# Substitutions in a helical minibinder for a fungal Mediator subunit

The target is a Surfeit locus protein 5 subunit 22 of Mediator complex domain-containing protein, from Fungi incertae sedis: MTAVATNTVSVMRQIEEQYNKHIDEHVDKLVDSFNDIVKVAEIKDKDKFVVAQEGYQIESQAAQIVRSSEALLTLITDLKQHLLLNDTKTLTQLTATRSRVLTEQRDEIRRRVVRLRDELDVAIHEMERVCFRSLAV

The starting design is a 68-residue minibinder: MLTRKERKERAHARLRLALGFLSESRDDLQEIKDNLGDDEEEKKEAIQEVIDAIDDLSSAIEDFIANN

This is the structural model for those sequences.
């Protein structure tokens, strides 16, 4: 019993260290992507090619921010699941209610991501139409 | 034909969606922190650091949307 409890604590510490590392990586990427947006927005009015390039870059970094924030949420949801597995009494009651709530939240997040992907695909396709007309013809 | 205004609105919509994901992440972290026992102060502090970083980023994103 004591040896099993000791192994469980060590495994949980290793899992928490990995989650903490990956959480920090995603937060750093979010900050970097946002700083890039701010830097591009500070470049005021040059010519219309610079303005178009700024638009593409801002949209690209915003899409990266959406991807990184979704990944962060998934990681934190997984961390919640692991922590609930270590509290067996609370886990029994919380798992029934929380599993239903987490499933509903996951489904809502997925629907939001699908809508955003559709909007991004439309924006990229429209940009390709405008850019290829201007450059190719 | 996307205008500069329309591209700006699309970028703002994406940033608002990301704010939603960040808000949900923050709430989940707070729930994890609230379920930790009184003897887990080091874990609570680590979680609070991430919450604070998310709050700072969310505020910066909101300021960007308001000013651009």
């Amino acid at each position: 019993m004591t040896a099993v409890a000791t192994n469980t604590v060590s495994v949980m510490r290793q899992i928490e260290e990995q989650y903490n590392k990956h959480i920090d990586e995603h937060v750093d990427k979010l900050v970097d992507s946002f700083n890039d947006i701010v830097k591009v927005a500070e470049i005021k009015d040059k010519d219309k090619f610079v303005v178009a390039q700024e638009g593409y870059q801002i949209e690209s970094q915003a899409a990266q921010i959406v991807r990184s924030s979704e990944a962060l949420l998934t990681l934190i949801t997984d961390l919640k699941q692991h922590l609930l597995l270590n509290d067996t009494k609370t886990l029994t009651q919380l798992t029934a209610t929380r599993s239903r709530v987490l499933t509903e939240q996951r489904d809502e997040i997925r629907r939001r991501v699908v809508r955003l992907r559709d909007e991004l695909d439309v924006a990229i396709h429209e940009m390709e139409r405008v850019c290829f007309r201007s450059l190719a013809v | 034909m996307l205008t500069r205004k329309e591209r700006k609105e699309r970028a703002h919509a994406r940033l608002r969606l990301a704010l939603g994901f960040l808000s949900e992440s923050r709430d989940d972290l707070q729930e994890i922190k609230d379920n930790l026992g009184d003897d887990e102060e080091e874990k609570k502090e680590a979680i609070q650091e991430v919450i604070d970083a998310i709050d700072d980023l969310s505020s910066a994103i909101e300021d960007f949307i308001a000013n651009n």

The site is helical, and the binder meets it with two helices. The first runs along the target from V51 to L83, past hydrophobic residues such as V66 and I76 and the charges of E59 and K80. The second lies against the stretch from target I23 to A41, which includes L30 and F34.

All structures and binding outcomes here are computed, and none comes from an experiment. Each candidate makes substitutions in the reference, the best design so far, and is compared with it. The starting design is the first reference.

1. What do R10->Y and F21->N do in the first helix? Result: a large predicted loss. In the reference, R10 only grazes target E59, while F21 packs against target S69 and E70. Small, polar asparagine cannot supply that ring's surface, which may be the greater cost, but the candidate has no reliable pose in which to check.

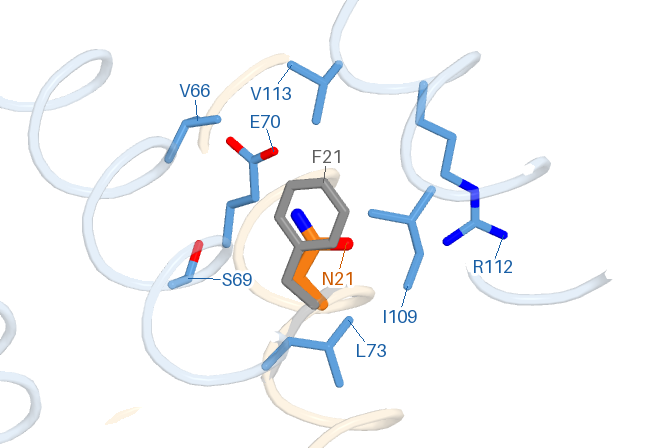
F21->N overlaid on the reference pose near target V66, S69, E70 and L73, with the old side chain gray, the new one orange and target residues blue. Only one of the repeated predictions is pictured each time, with dashes for its possible hydrogen bonds; the discussion ignores those that don't recur across predictions.

2. How does L17->Y fare alongside E24->Q? Result: predicted affinity is far lower. L17 rests on target V66, whereas Y17 finds no stable contact, and the binder shifts. Q24 still packs on target L73, as E24 does. The tyrosine may fit poorly where leucine sits, though the lost charge at 24 could also matter.

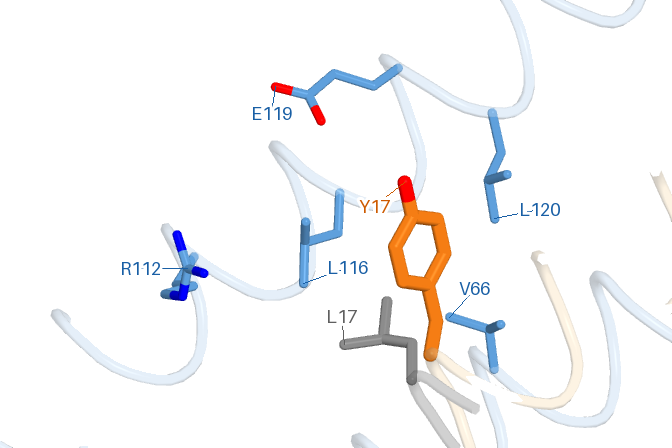
L17->Y with target V66, R112 and L116.

3. What follows from R7->Q, A11->L, I32->Y and A53->E? Result: this candidate is expected to be a much weaker binder. Its placement is uncertain, so only the old contacts can guide us. R7 forms a salt bridge with target E59, and I32 nestles against target L79, K80 and L83. A11 lies at the edge of target I58 and A62, and A53 just reaches target V27. Crowding from the larger side chains, or a charge beside that valine, could be responsible.

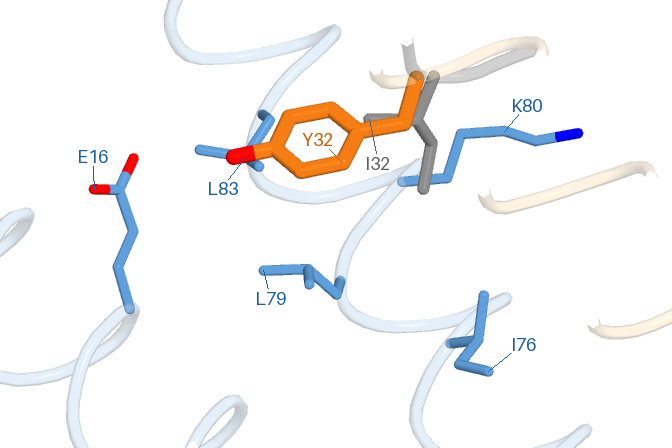
I32->Y with target I76, L79, K80 and L83.

4. What happens with R14->V and I32->A? Result: predicted affinity drops steeply, and no dependable pose emerges. Both substitutions shorten a packing side chain. R14 lies across target A62 and V66, and I32 covers the patch around target L79 and L83. Valine and alanine probably lack the reach to keep those contacts.

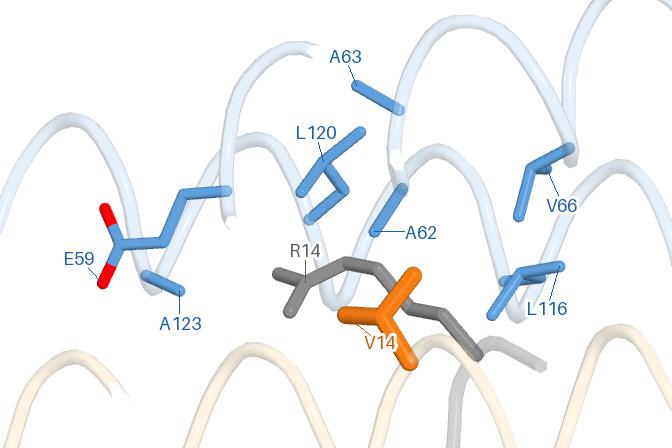
R14->V with target E59, A62, A63 and V66.

5. Where do R4->M and F21->V lead? Result: to a large predicted loss, with the binder's position unresolved. Methionine could plausibly imitate the packing of R4 on target V51. Valine is much smaller than F21 and less suited to a helix, so the contact with target S69 and E70 is the likelier casualty.

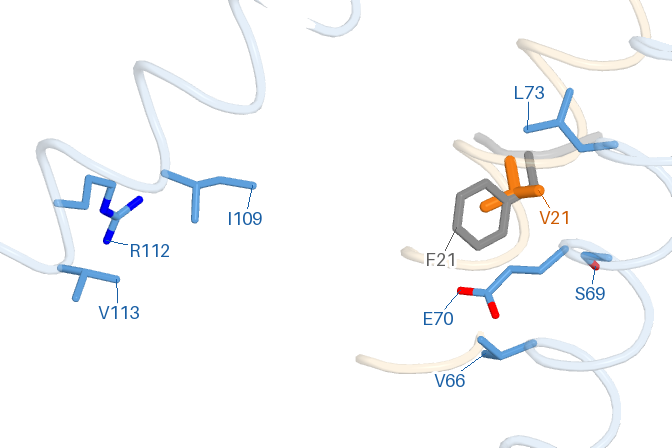
F21->V with target V66, S69, E70 and L73.

6. How do E24->R and E31->Q affect binding? Result: predicted affinity is much lower. E24 packs on target L73, and E31 pairs with the positive charge of target K80. Glutamine keeps the size of E31 but cannot form a salt bridge, while arginine reverses the charge at 24. Either could hurt, and there is no trustworthy pose to tell them apart.

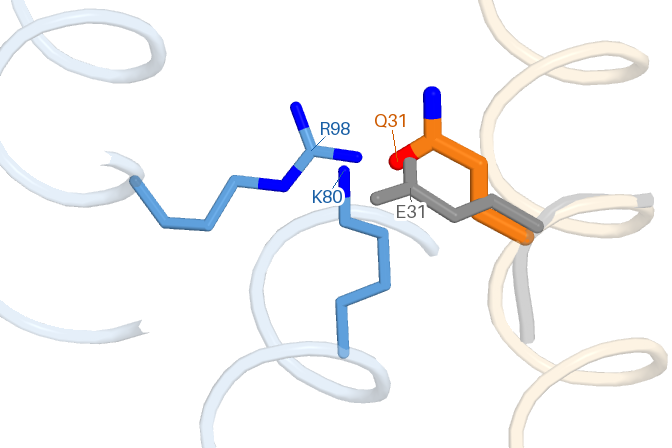
E31->Q overlaid on the reference pose, with target K80 and R98.

7. What about L15->R, D28->Q, V50->I and I61->V? Result: a far weaker binder is expected, and its pose is unclear. L15 packs on target A62 and I65, a poor setting for a charge, and D28 makes a salt bridge to target K80 that glutamine cannot. The other substitutions are milder, adding a carbon against target I23 at position 50 and removing one against target F34 at 61.

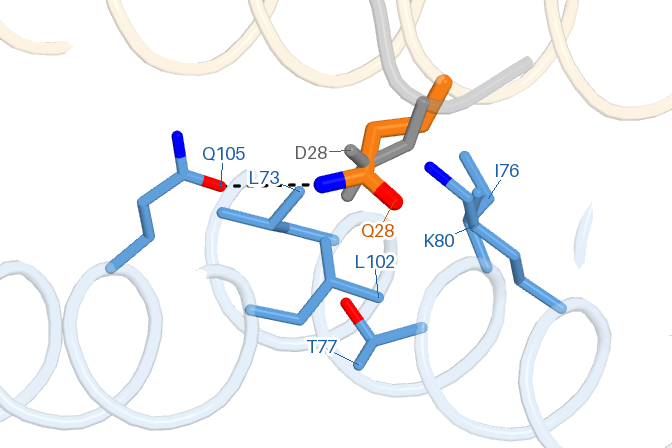
D28->Q with target L73, I76, T77 and K80.

8. What comes of R10->K, L17->M, L22->K and L29->V? Result: a heavy predicted loss, with no settled placement on the target. R10 is peripheral, but L17, L22 and L29 pack on target V66, S69 and I76 respectively. Putting a charge into this leucine stripe at 22 and shortening it at 29 may loosen the whole first helix.

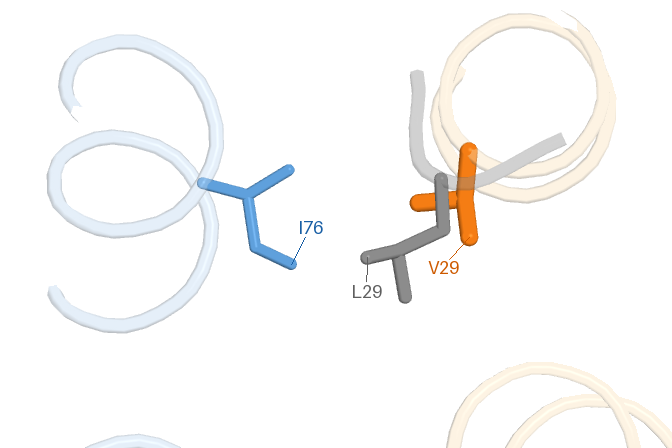
L29->V overlaid on the reference pose, with target I76.

9. How does the set M1->H, R7->H, R14->V and E31->Y compare? Result: predicted affinity falls far below the reference. M1 has no lasting target contact, but R7 and E31 form salt bridges with target E59 and K80, and R14 packs on target A62 and V66. Losing those charges and the reach of R14 together is a plausible cause, although the new pose is too uncertain to inspect.

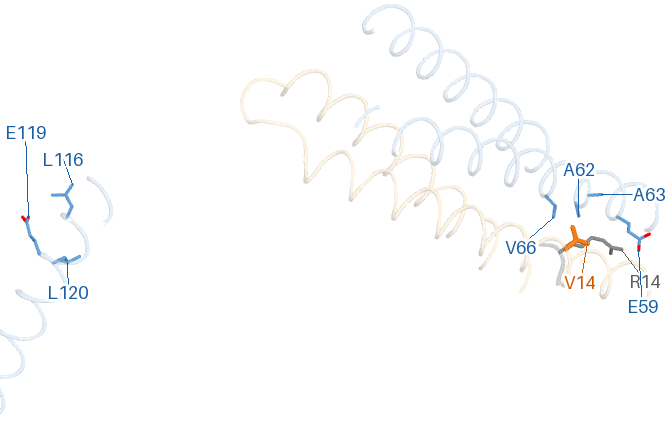
R14->V with target E59, A62, A63 and V66.

10. In the second helix, what do A53->K and F64->L do? Result: the candidate is expected to bind much more weakly and has no credible pose. F64 packs against target F34, I37 and A41, a hydrophobic patch that leucine would cover less fully. Lysine at 53 would also put a charge near target V27, as glutamate does in candidate 3.

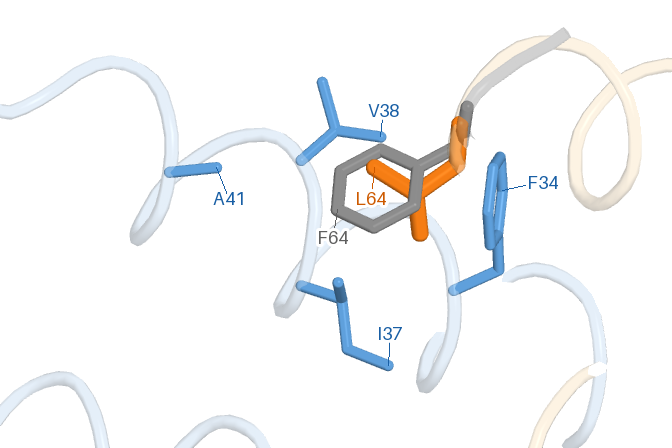
F64->L overlaid on the reference pose, with target F34, I37, V38 and A41.

11. What is the effect of M1->L, R10->K, A11->K and K43->E? Result: another large predicted loss without a reliable pose. None of the original residues has more than a glancing target contact, so the old contacts explain little. E43 might repel target E16, or K11 might be cramped beside target I58 and A62.

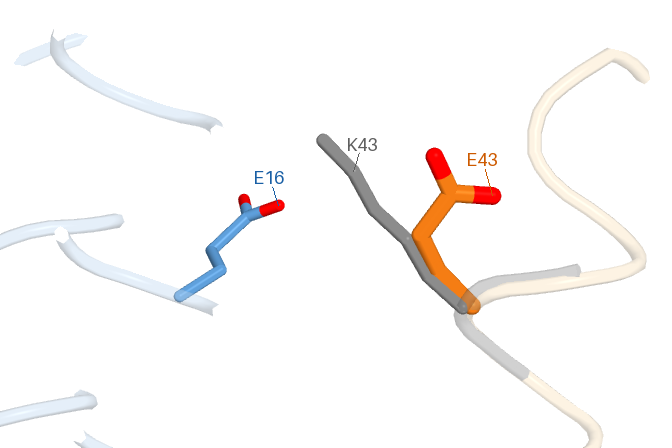
K43->E overlaid on the reference pose, with target E16.

12. How are L57->D and A60->V received? Result: predicted affinity is sharply lower, and the binder is not placed with any certainty. L57 packs on target L30 and F34, and A60 also meets that ring. Aspartate would be costly to bury on such an oily surface, and the branched valine may crowd it.

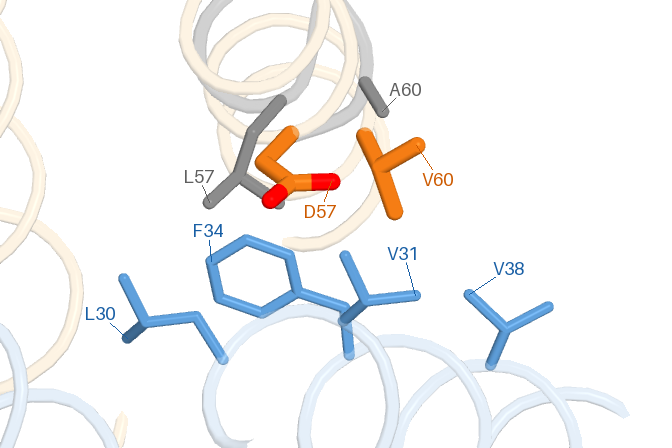
L57->D and A60->V with target L30, V31, F34 and V38.

13. What happens when F21->Y, E24->R, E31->A and L57->E are combined? Result: a much weaker binder is expected, again with no convincing pose. Tyrosine preserves the ring that meets target S69 and E70, but position 24 reverses charge beside target L73, and alanine gives up the salt bridge to target K80. Glutamate at 57 brings an acid to target L30 and F34. With so much changed, the tyrosine cannot be judged by itself.

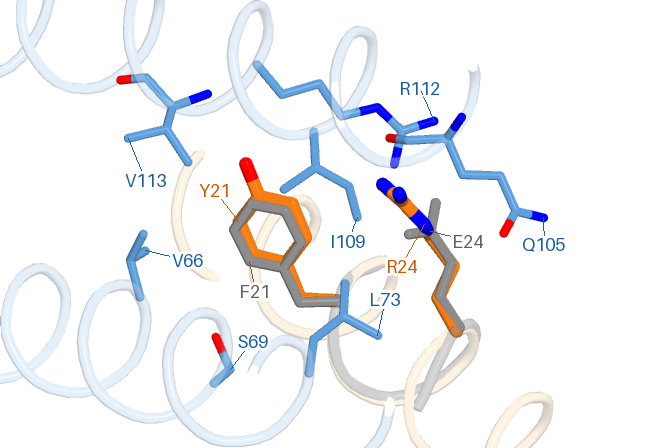
F21->Y and E24->R overlaid on the reference pose, with target V66, S69, L73 and R112.

14. What do R7->Q and R14->K bring? Result: a predicted gain, and this candidate becomes the reference. Q7 gives up the salt bridge of R7 to target E59 and packs on target G55. K14 takes over that bridge, keeps the contacts of R14 with target A62 and V66, and adds packing on target E59 and A63. Lysine seems to offer both the length and the charge that valine lacks, though the gain belongs to the pair. R7->Q also appears in candidate 3, so a losing set can contain a usable substitution.

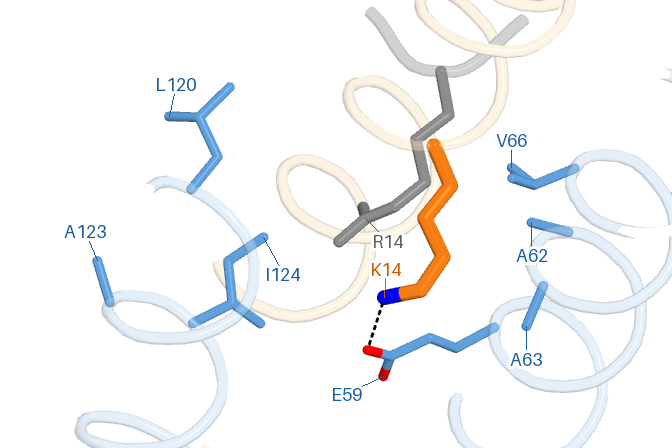
R14->K with target E59, A62, A63 and V66.

15. With Q7 and K14 in place, how do M1->H, A53->V, S59->A and A60->G fare? Result: predicted affinity is higher, and all of them pass into the new reference. V53 packs on target V27, which alanine hardly reaches, while G60 only brushes target F34, where A60 packs. Positions 1 and 59 have no persistent target contact before or after. A better hydrophobic fit at 53 is an appealing explanation, but the pose also shifts and no substitution is tested alone.

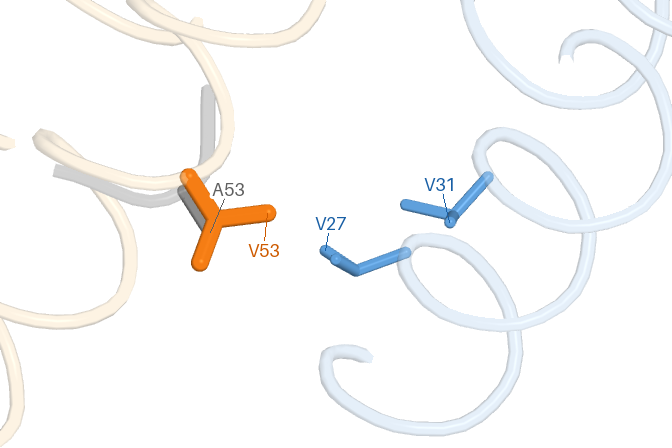
A53->V with target V27 and V31.

16. What do R10->K and L57->V do to this reference? Result: the candidate is expected to be a weaker binder and is set aside. R10 now packs on target E59, and K10 keeps that contact and adds a salt bridge. V57 holds on to target L30 but loses target F34, as does binder F64, while binder I54 picks up target L72. The thinner packing around target F34 appears to outweigh the additions.

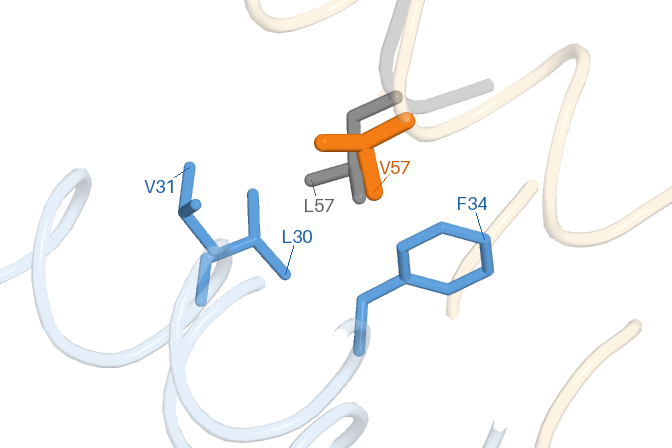
L57->V with target L30, V31 and F34.

17. How does the reference respond to R4->L, E31->R, K43->R and I61->H? Result: a predicted loss, so the reference stands. L4 retains the packing on target V51, and R43 retains the salt bridge that K43 now makes with target E16. H61 still meets target F34 and adds target I65, though it is more polar than isoleucine. Elsewhere, binder L57 gains target V31 and binder K14 loses its packing on target E59. The clearest liability is R31, which replaces a salt bridge to target K80 with a nearby like charge.

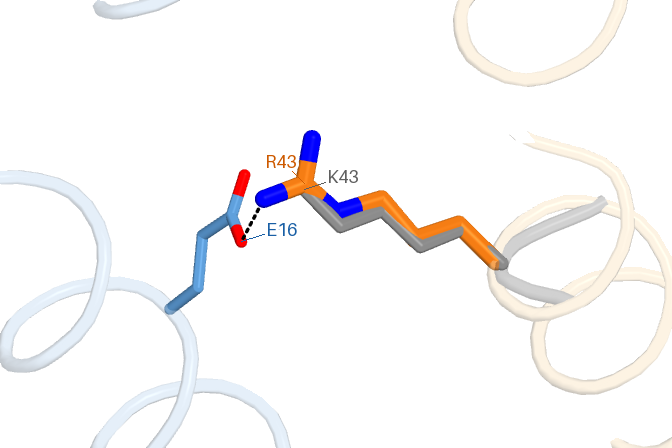
K43->R with target E16, the old binder overlaid on the new pose.

The best design is candidate 15, which carries M1->H, R7->Q, R14->K, A53->V, S59->A and A60->G. Its interface is modelled with confidence, and its predicted affinity is far higher than that of the starting design.

Its sequence is: HLTRKEQKERAHAKLRLALGFLSESRDDLQEIKDNLGDDEEEKKEAIQEVIDVIDDLSAGIEDFIANN

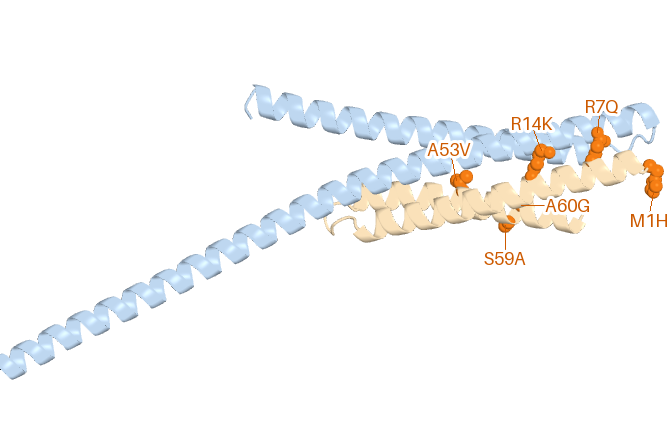
The final complex, with the target pale blue, the binder pale orange and the side chains that differ from the start as orange spheres.

What this target wants has to be inferred from substitutions made in groups. Along the first helix, the predictions favor a hydrophobic stripe of L15, L17, A18, F21, L22, L29 and I32, running from target A62 to L83. Charges anchor it at either end: K14, accompanied by Q7, pairs with target E59, and the acids D28 and E31 pair with target K80. Every candidate that replaces one of those acids, E24, F21 or I32 has lower predicted affinity.

On the second helix, the predictions favor V50 and V53 against target I23 and V27, and full-sized hydrophobic side chains at L57, I61 and F64 around target F34. Glycine suffices at 60, and a positive residue at 43 complements target E16. They disfavor charges at 53 or 57, smaller side chains at the main packing positions, and a positive charge facing target K80.